Mutating a nanobody against a Novosphingobium HPt domain-containing protein

Target sequence: MSEQLSRLAAIRTRFLERLEAQRLVLERSSRLEGANSEVHDIVHKIAGMAGSLGFPDLSAAASAVDMLLVNDNTVNLPGTPQFNRLMKQIETDLATR

Starting nanobody: QVQLVESGGGLVQAGGSLRLSCAASGFTFRLIAMGWYRQAPGKEREFVAAIDSSGGDTYYADSVKGRFTISRDNAKNTVYLQMNSLKPEDTAVYYCAVLLLLRRLRGAEPYYWGQGTQVTVSS

Here is the predicted structure of the unmutated complex.
Amino acid sequence: MSEQLSRLAAIRTRFLERLEAQRLVLERSSRLEGANSEVHDIVHKIAGMAGSLGFPDLSAAASAVDMLLVNDNTVNLPGTPQFNRLMKQIETDLATR
Amino acid sequence: QVQLVESGGGLVQAGGSLRLSCAASGFTFRLIAMGWYRQAPGKEREFVAAIDSSGGDTYYADSVKGRFTISRDNAKNTVYLQMNSLKPEDTAVYYCAVLLLLRRLRGAEPYYWGQGTQVTVSS
């Protein structure tokens, strides 16, 4: 039991390290012409993993952006409330750690 | 926004030492790997050293191993490069870099750069 809790803590720590790296890529790539496919891939991975690792609000925010990009992969992401909520949620979850 | 500001460069005689600092802001420093690169005139930018987010793992180019030490202070959001036993071939502009280890971004590829600090080693 304690060994499995230690493994889960390590997995969660690596998720947070990856999440900060992903935030830096999202921040830069969302403002680059033609980069929405890269953003979409990152957002899809966050949406898929965050809920099971104890970040349900992050999963929901990432899913909203994922759906936005499914519907229009050319959208100006910084101009959308969905993307802004995702970026704020990432900052919130990183700050509580 | 990410900012990386290098300092501590200068002119030093061969055999001397310098300590470079890189002040970082605009990201959660304790979660991100950092590196040092250098570029001599007319040459490609080359890897010098890297340090993982916790400071537990460090990596060095063969040309500097044993002479240079990378370290970080996560409370001060600063990464350092202690350079000892300097040689004229160490002359270069030294750059601090954010290293992203994301699979889709080619692993340890630098993603943000500082402006650089000049190190000149005279014989």

The site is a mostly helical face of the target, where charged E17, E20 and R28 lie beside nonpolar A21, L24 and V25, with R97 in a nearby loop. The nanobody meets it with all three CDRs. Numbering runs sequentially along each chain, without an antibody scheme. Every structure and every verdict on binding here comes from prediction, not measurement. Each design is made from, and compared with, the best so far, called the reference.

The first design is R30I/V98T/R104K/Y111F. In the nanobody's CDR1, R30 hydrogen-bonds to the backbone of target L94 and R97. In CDR3, V98 grazes target L24, R104 has no steady partner, and Y111 rests on V25 and R28, with a backbone hydrogen bond to R28. The variant is predicted to bind far worse. It finds no reliable pose. Losing the R30 hydrogen bonds may contribute, but the mutations cannot be separated.

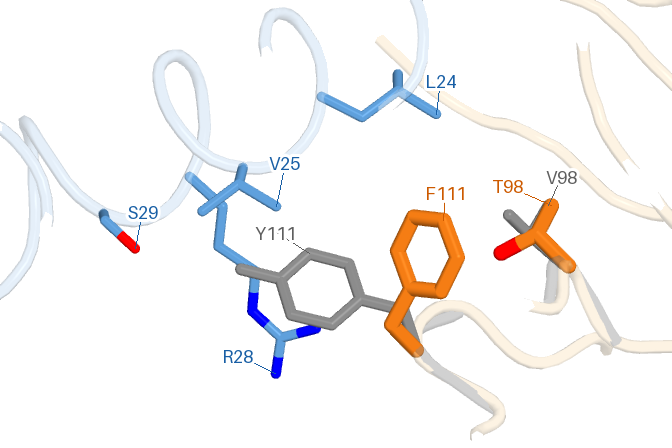
Y111F and V98T laid onto the reference pose near target L24, V25, R28 and S29, with old side chains gray, new ones orange and target residues blue. These views use one predicted model apiece and draw its polar contacts as dashes; a bond that most other predictions lack is treated as absent in the text.

In L31N/L102G/Y111V/Y112F, nanobody L31 starts against target L16, E17 and E20, while L102 skims R18, Q22 and V25. Y111 lies on V25 and R28, and Y112 on L24. Under these mutations, the predicted interface becomes stronger, and this design is the new reference. The pose shifts. N31 hydrogen-bonds to target E20 and R97, G102 lightly touches R14 and R18, V111 keeps V25 and the backbone bond to R28, and F112 spreads across L24, V25 and R28. Nanobody V2 gains contact with L24 and S53 engages E17 more closely, while G26 and T28 lose backbone hydrogen bonds. The smaller side chains may let the loops settle differently, though no one mutation can take the credit.

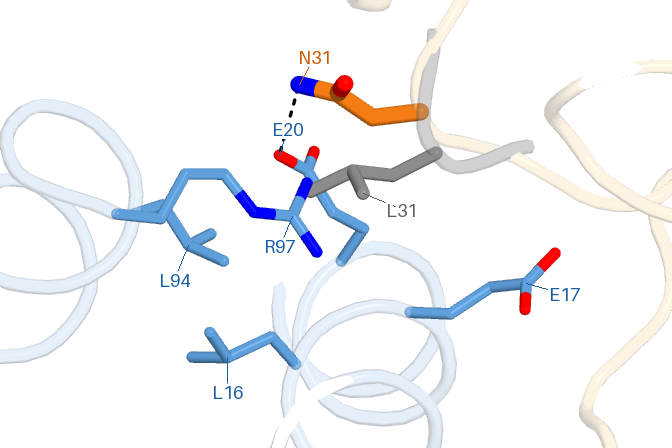
L31N among target L16, E17, E20, L94 and R97.

R103L/R104D changes neighboring CDR3 arginines. R103 makes a backbone hydrogen bond to target R14, which R104 only brushes. The predicted outcome is a gain in binding, and both mutations are carried forward. L103 keeps the backbone bond and D104 remains peripheral, so the contacts do not explain the gain. Less positive charge near target R14 and R18 is a plausible reason.

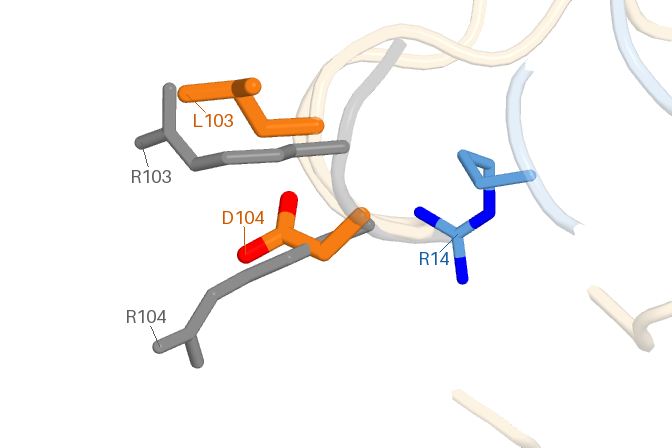
R103L and R104D beside target R14.

Next is S53Q/L101Q. S53, in CDR2, sits against target E17 and hydrogen-bonds to it through side chain and backbone, while L101 in CDR3 leans on R14 and E17. The variant is expected to bind much worse, and the reference stays. No dependable pose emerges. Glutamine may be too long for the serine's close fit, and a polar amide may cover the carbon stems of R14 and E17 less well than leucine.

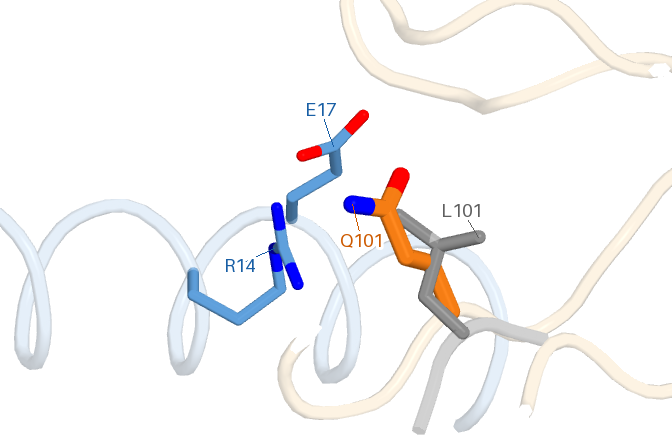
L101Q laid onto the reference pose near target R14 and E17.

T28D/L100D replaces CDR1 T28, at the fringe of target E20 and R23, and CDR3 L100, which lies against R18, A21 and Q22. Under this pair, the modelled interface becomes far weaker. The nanobody's placement is uncertain. Aspartate at 100 probably brings a charge against nonpolar A21, and aspartate at 28 could be repelled by E20.

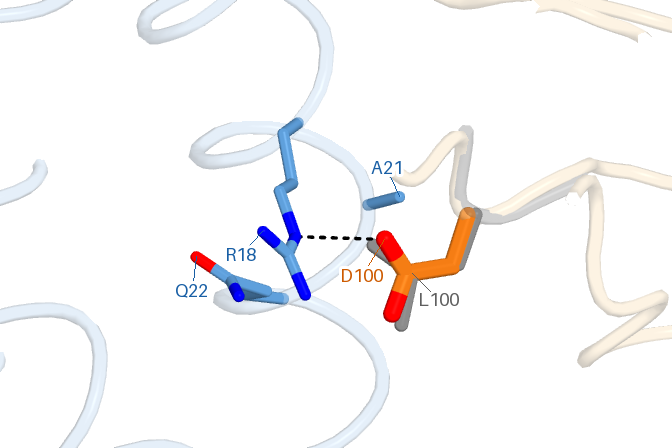
L100D with target R18, A21 and Q22.

I32K/F112W alters nanobody I32, which covers target E20 and A21, and F112, which covers L24, V25 and R28. The computed outcome is a large loss of binding. There is no trustworthy pose to inspect. Lysine might pair with E20, but could also bury its charge against A21, and tryptophan may overfill the phenylalanine's space.

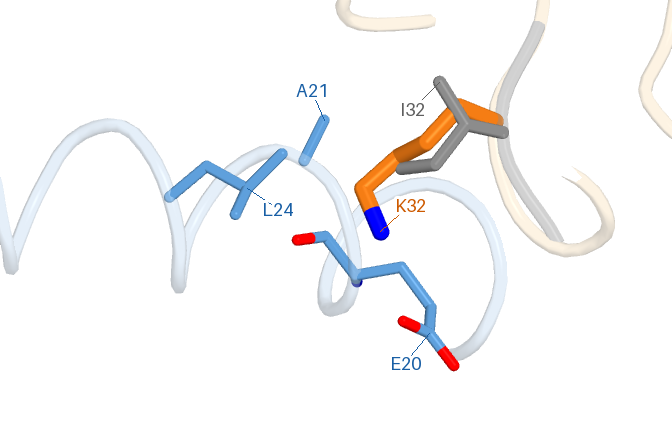
I32K laid onto the reference pose near target E20, A21 and L24.

In G26R/L103Y/D104V/F112V, nanobody G26 and D104 begin with glancing contacts to target L24 and R14, respectively. L103 has its backbone bond to R14, and F112 spans L24, V25 and R28. The variant is predicted to bind far worse. It does not dock convincingly. Valine would cover less of that patch than an aromatic ring, although any of the other mutations could be responsible.

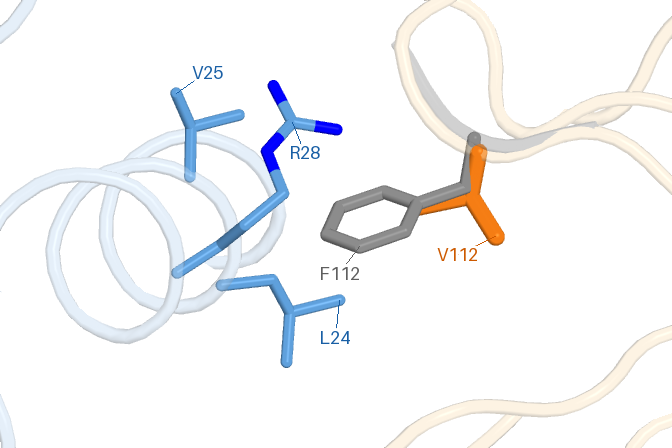
F112V laid onto the reference pose near target L24, V25 and R28.

N31R/D104R changes nanobody N31, which touches and hydrogen-bonds to target E20 and R97, and D104, on the edge of R14. Under these mutations, the predicted interface is neither stronger nor weaker, so the reference is kept. R31 forms a salt bridge with E20 and a hydrogen bond to the backbone of L94, but brings its charge close to R97, and these effects may cancel. R104 has no steady contact, while nanobody L101 gains a backbone bond to target R18. Acid at 104 appears dispensable, at least alongside R31.

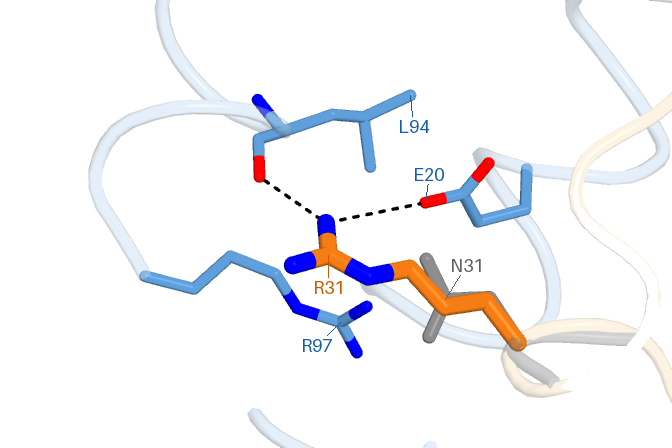
N31R among target E20, L94 and R97.

N31D/L101F again changes the nanobody asparagine between target E20 and R97, along with the leucine resting on R14 and E17. The expected outcome is a steep loss of binding. No clear pose is found. Aspartate lacks asparagine's hydrogen-bond donor and would face the like charge of E20, a likely cost, though the larger ring at 101 may add to it.

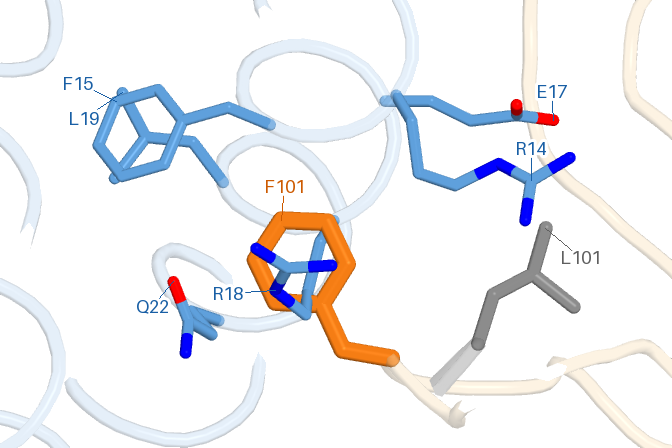
L101F laid onto the reference pose near target R14, F15, E17, R18, L19 and Q22.

L101W/G102D/L103D/F112M falls entirely within CDR3. L101 contacts target R14 and E17, G102 skims R14 and R18, L103 bonds to R14 through its backbone, and F112 lies over L24, V25 and R28. The variant binds much worse in the prediction. It has no settled pose. Acids near the target's arginines do not rescue a design that also adds bulk at 101 and loses both the glycine and the ring at 112.

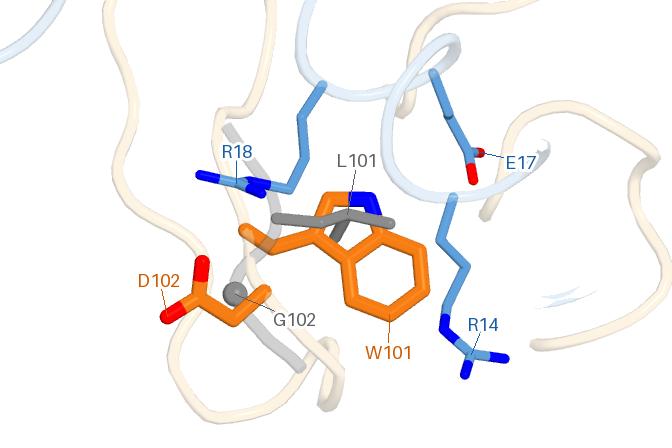
L101W and G102D with target R14, E17 and R18.

L101F/G102K changes nanobody L101, against target R14 and E17, and G102, in light contact with R14 and R18. Under this pair, the computed interface becomes weaker, and the reference holds. F101 keeps the leucine's partners and K102 makes a backbone hydrogen bond to R18, so the contacts show no obvious defect. Lysine may be unwelcome beside the arginines, or the loop may need glycine's flexibility. Since F101 can dock here, N31D looks the more suspect part of N31D/L101F.

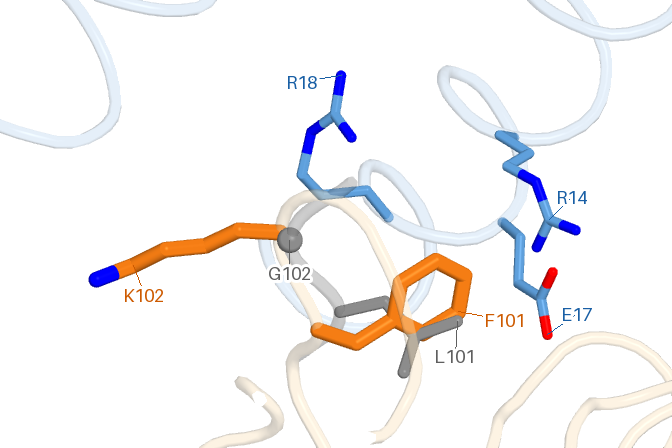
L101F and G102K with target R14, E17 and R18.

L101P/D104G replaces the same CDR3 leucine on target R14 and E17, plus the aspartate that brushes R14. The predicted outcome is a loss of binding. P101 touches R14, E17 and now R18, and G104 stays marginal. The contacts do not account for the drop, but proline restricts the backbone and removes its amide hydrogen, which may strain the loop.

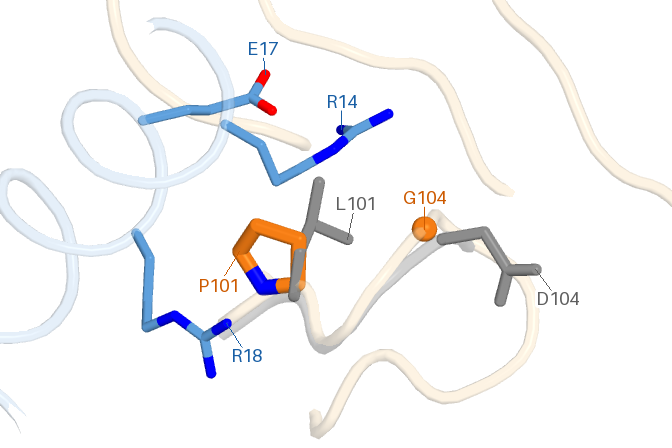
L101P and D104G with target R14, E17 and R18.

N31T/D52N/L99E/L100D involves every CDR. N31 bonds to target E20 and R97, D52 and L99 just reach E17 and A21, respectively, and L100 sits on R18, A21 and Q22. The variant is expected to bind far worse. Its pose is unresolved. Both designs containing L100D fare badly, consistent with A21 preferring nonpolar cover, although neither tests it alone.

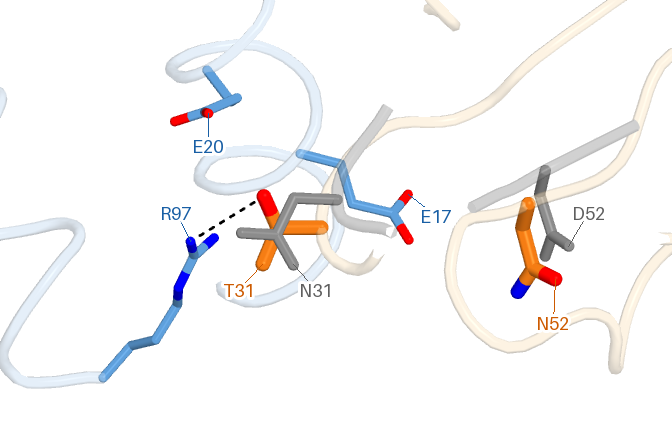
N31T and D52N with target E17, E20 and R97.

N31I/R106P changes nanobody N31, hydrogen-bonded to target E20 and R97, and CDR3 R106, which has no lasting contact. Under these mutations, the modelled interface becomes stronger, and the design becomes the reference. I31 gives up the hydrogen bonds but still lies against E20 and R97, presumably on their carbon stems. Nanobody T28 regains its backbone bond to E20, A33 meets E17, and L101 trades its E17 contact for a backbone bond to R18. P106 stays off the target, but may help by stiffening CDR3 or removing positive charge. The pair shares the credit.

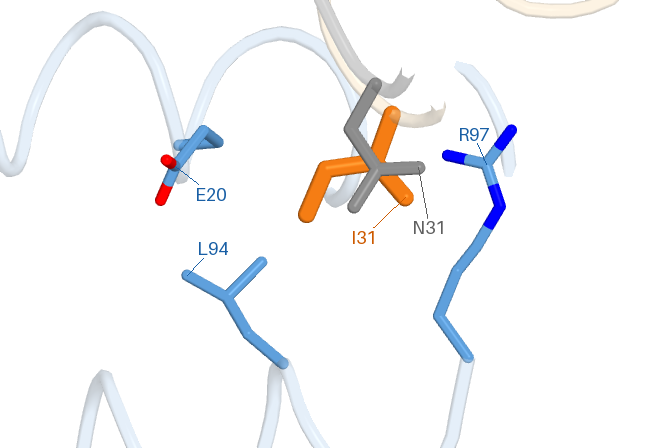
N31I among target E20, L94 and R97.

A33Y/L100W enlarges nanobody A33, against target E17, and L100, against R18 and A21. The computed outcome is a large loss of binding. No credible pose results. Both residues already touch the helix, so there is probably too little room for one or both rings.

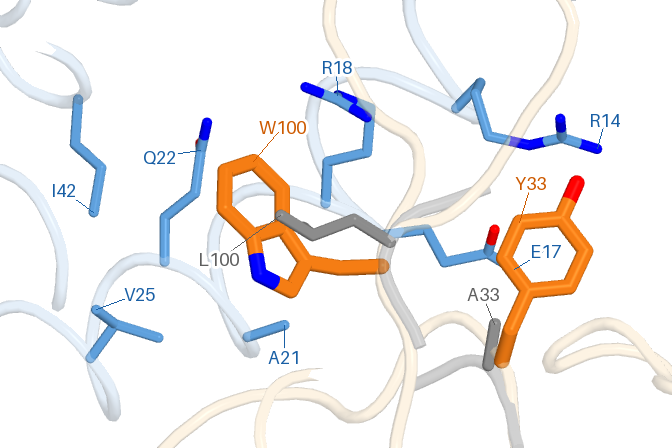
L100W and A33Y laid onto the reference pose near target R14, E17, R18, A21, Q22, V25 and I42.

In R30T/G102Q, nanobody R30 by now only grazes target R97, and G102 makes a backbone hydrogen bond to R14. The variant is predicted to bind much worse. T30 and Q102 keep those same contacts, which leaves the loss unexplained. Glycine may allow a turn that other residues disfavor, or R30 may matter in a way its contacts do not reveal.

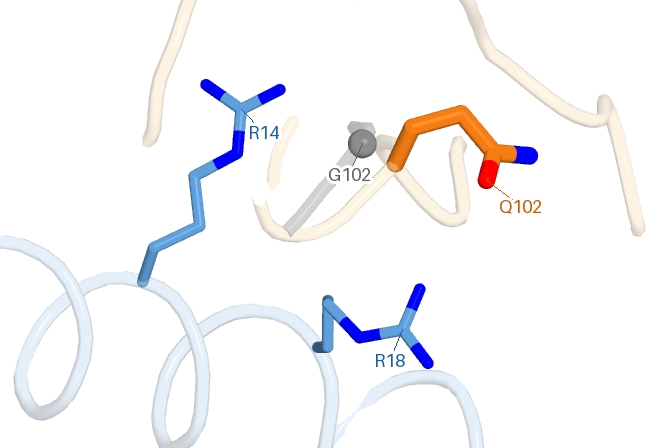
G102Q with target R14 and R18.

R30Q/L103V changes R30, at the margin of target R97, and CDR3 L103, which in this reference nestles among target I11, R14, F15, R18 and M49. Under this pair, the predicted interface becomes far weaker. The nanobody has no well-defined position. The shorter valine may fail to reach the nonpolar cluster, but every design replacing R30 also suffers heavily, so the cause is ambiguous.

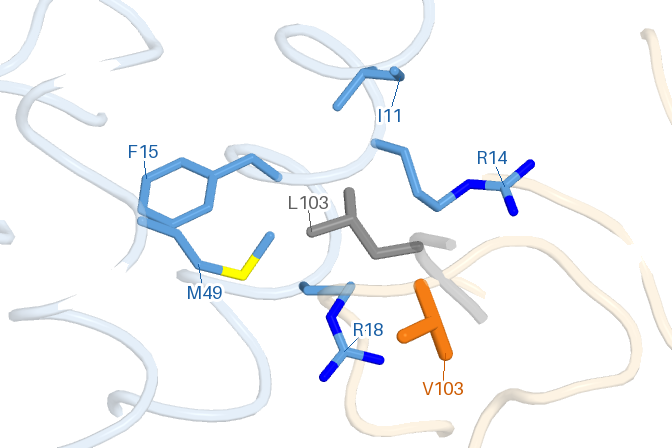
L103V laid onto the reference pose near target I11, R14, F15, R18 and M49.

In I31Y/A33E/D57I/D104E, nanobody I31 starts on target E20 and R97, and A33 on E17. D57 in CDR2 forms a salt bridge with R14, and D104 has no steady partner. The expected outcome is a severe loss of binding. No reliable pose remains. Glutamate at 33 would face the like charge of E17, and isoleucine at 57 cannot keep the salt bridge, so either could be costly.

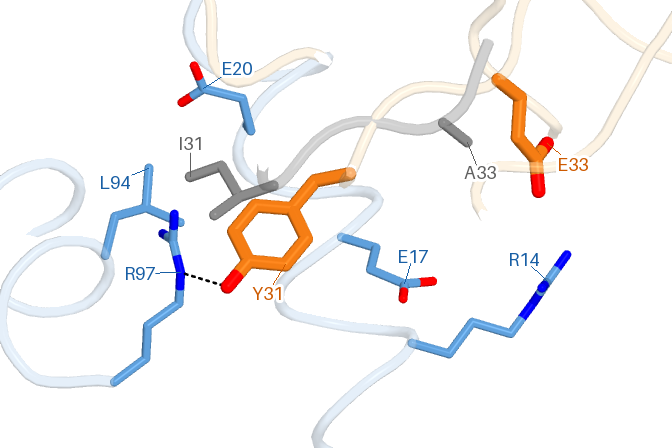
I31Y and A33E with target R14, E17, E20, L94 and R97.

The best design overall is the reference established by N31I/R106P. Relative to the start, it carries L31I/L102G/R103L/R104D/R106P/Y111V/Y112F. It is predicted to bind far better than the starting nanobody, and its interface is modelled with confidence.

Final nanobody: QVQLVESGGGLVQAGGSLRLSCAASGFTFRIIAMGWYRQAPGKEREFVAAIDSSGGDTYYADSVKGRFTISRDNAKNTVYLQMNSLKPEDTAVYYCAVLLLGLDLPGAEPVFWGQGTQVTVSS

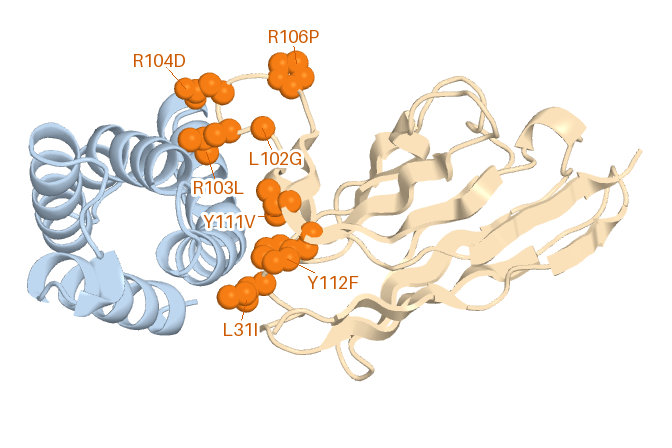
The whole final complex, with the target pale blue, the nanobody pale orange and side chains that differ from the start as orange spheres.

The predictions favor a binder that lays moderately sized nonpolar side chains along the target helix, including over the stems of its charged residues. In CDR3, that means leucine at 100 on target R18 and A21, at 101 on R14, and at 103 among I11, F15 and M49, with glycine at 102. Nanobody V111 and F112 cover the patch of target L24, V25 and R28, helped at L24 by V2 and F27. In CDR1, I31 and I32 flank target E20 and small A33 meets E17. Position 31 also accommodates asparagine or arginine.

Polar contacts anchor this packing: nanobody S53 to target E17 and R97, D57 to R14, and backbone bonds from T28, L101, G102 and V111. The predictions also favor less positive charge across 103 to 106, and keeping R30 despite its slight contact. They disfavor acids facing target E17 or E20, charges over A21, large rings at nanobody 33, 100 or 101, and replacing G102, L103 or F112. Because every design changes several residues at once, each of these preferences is an inference from combined mutations.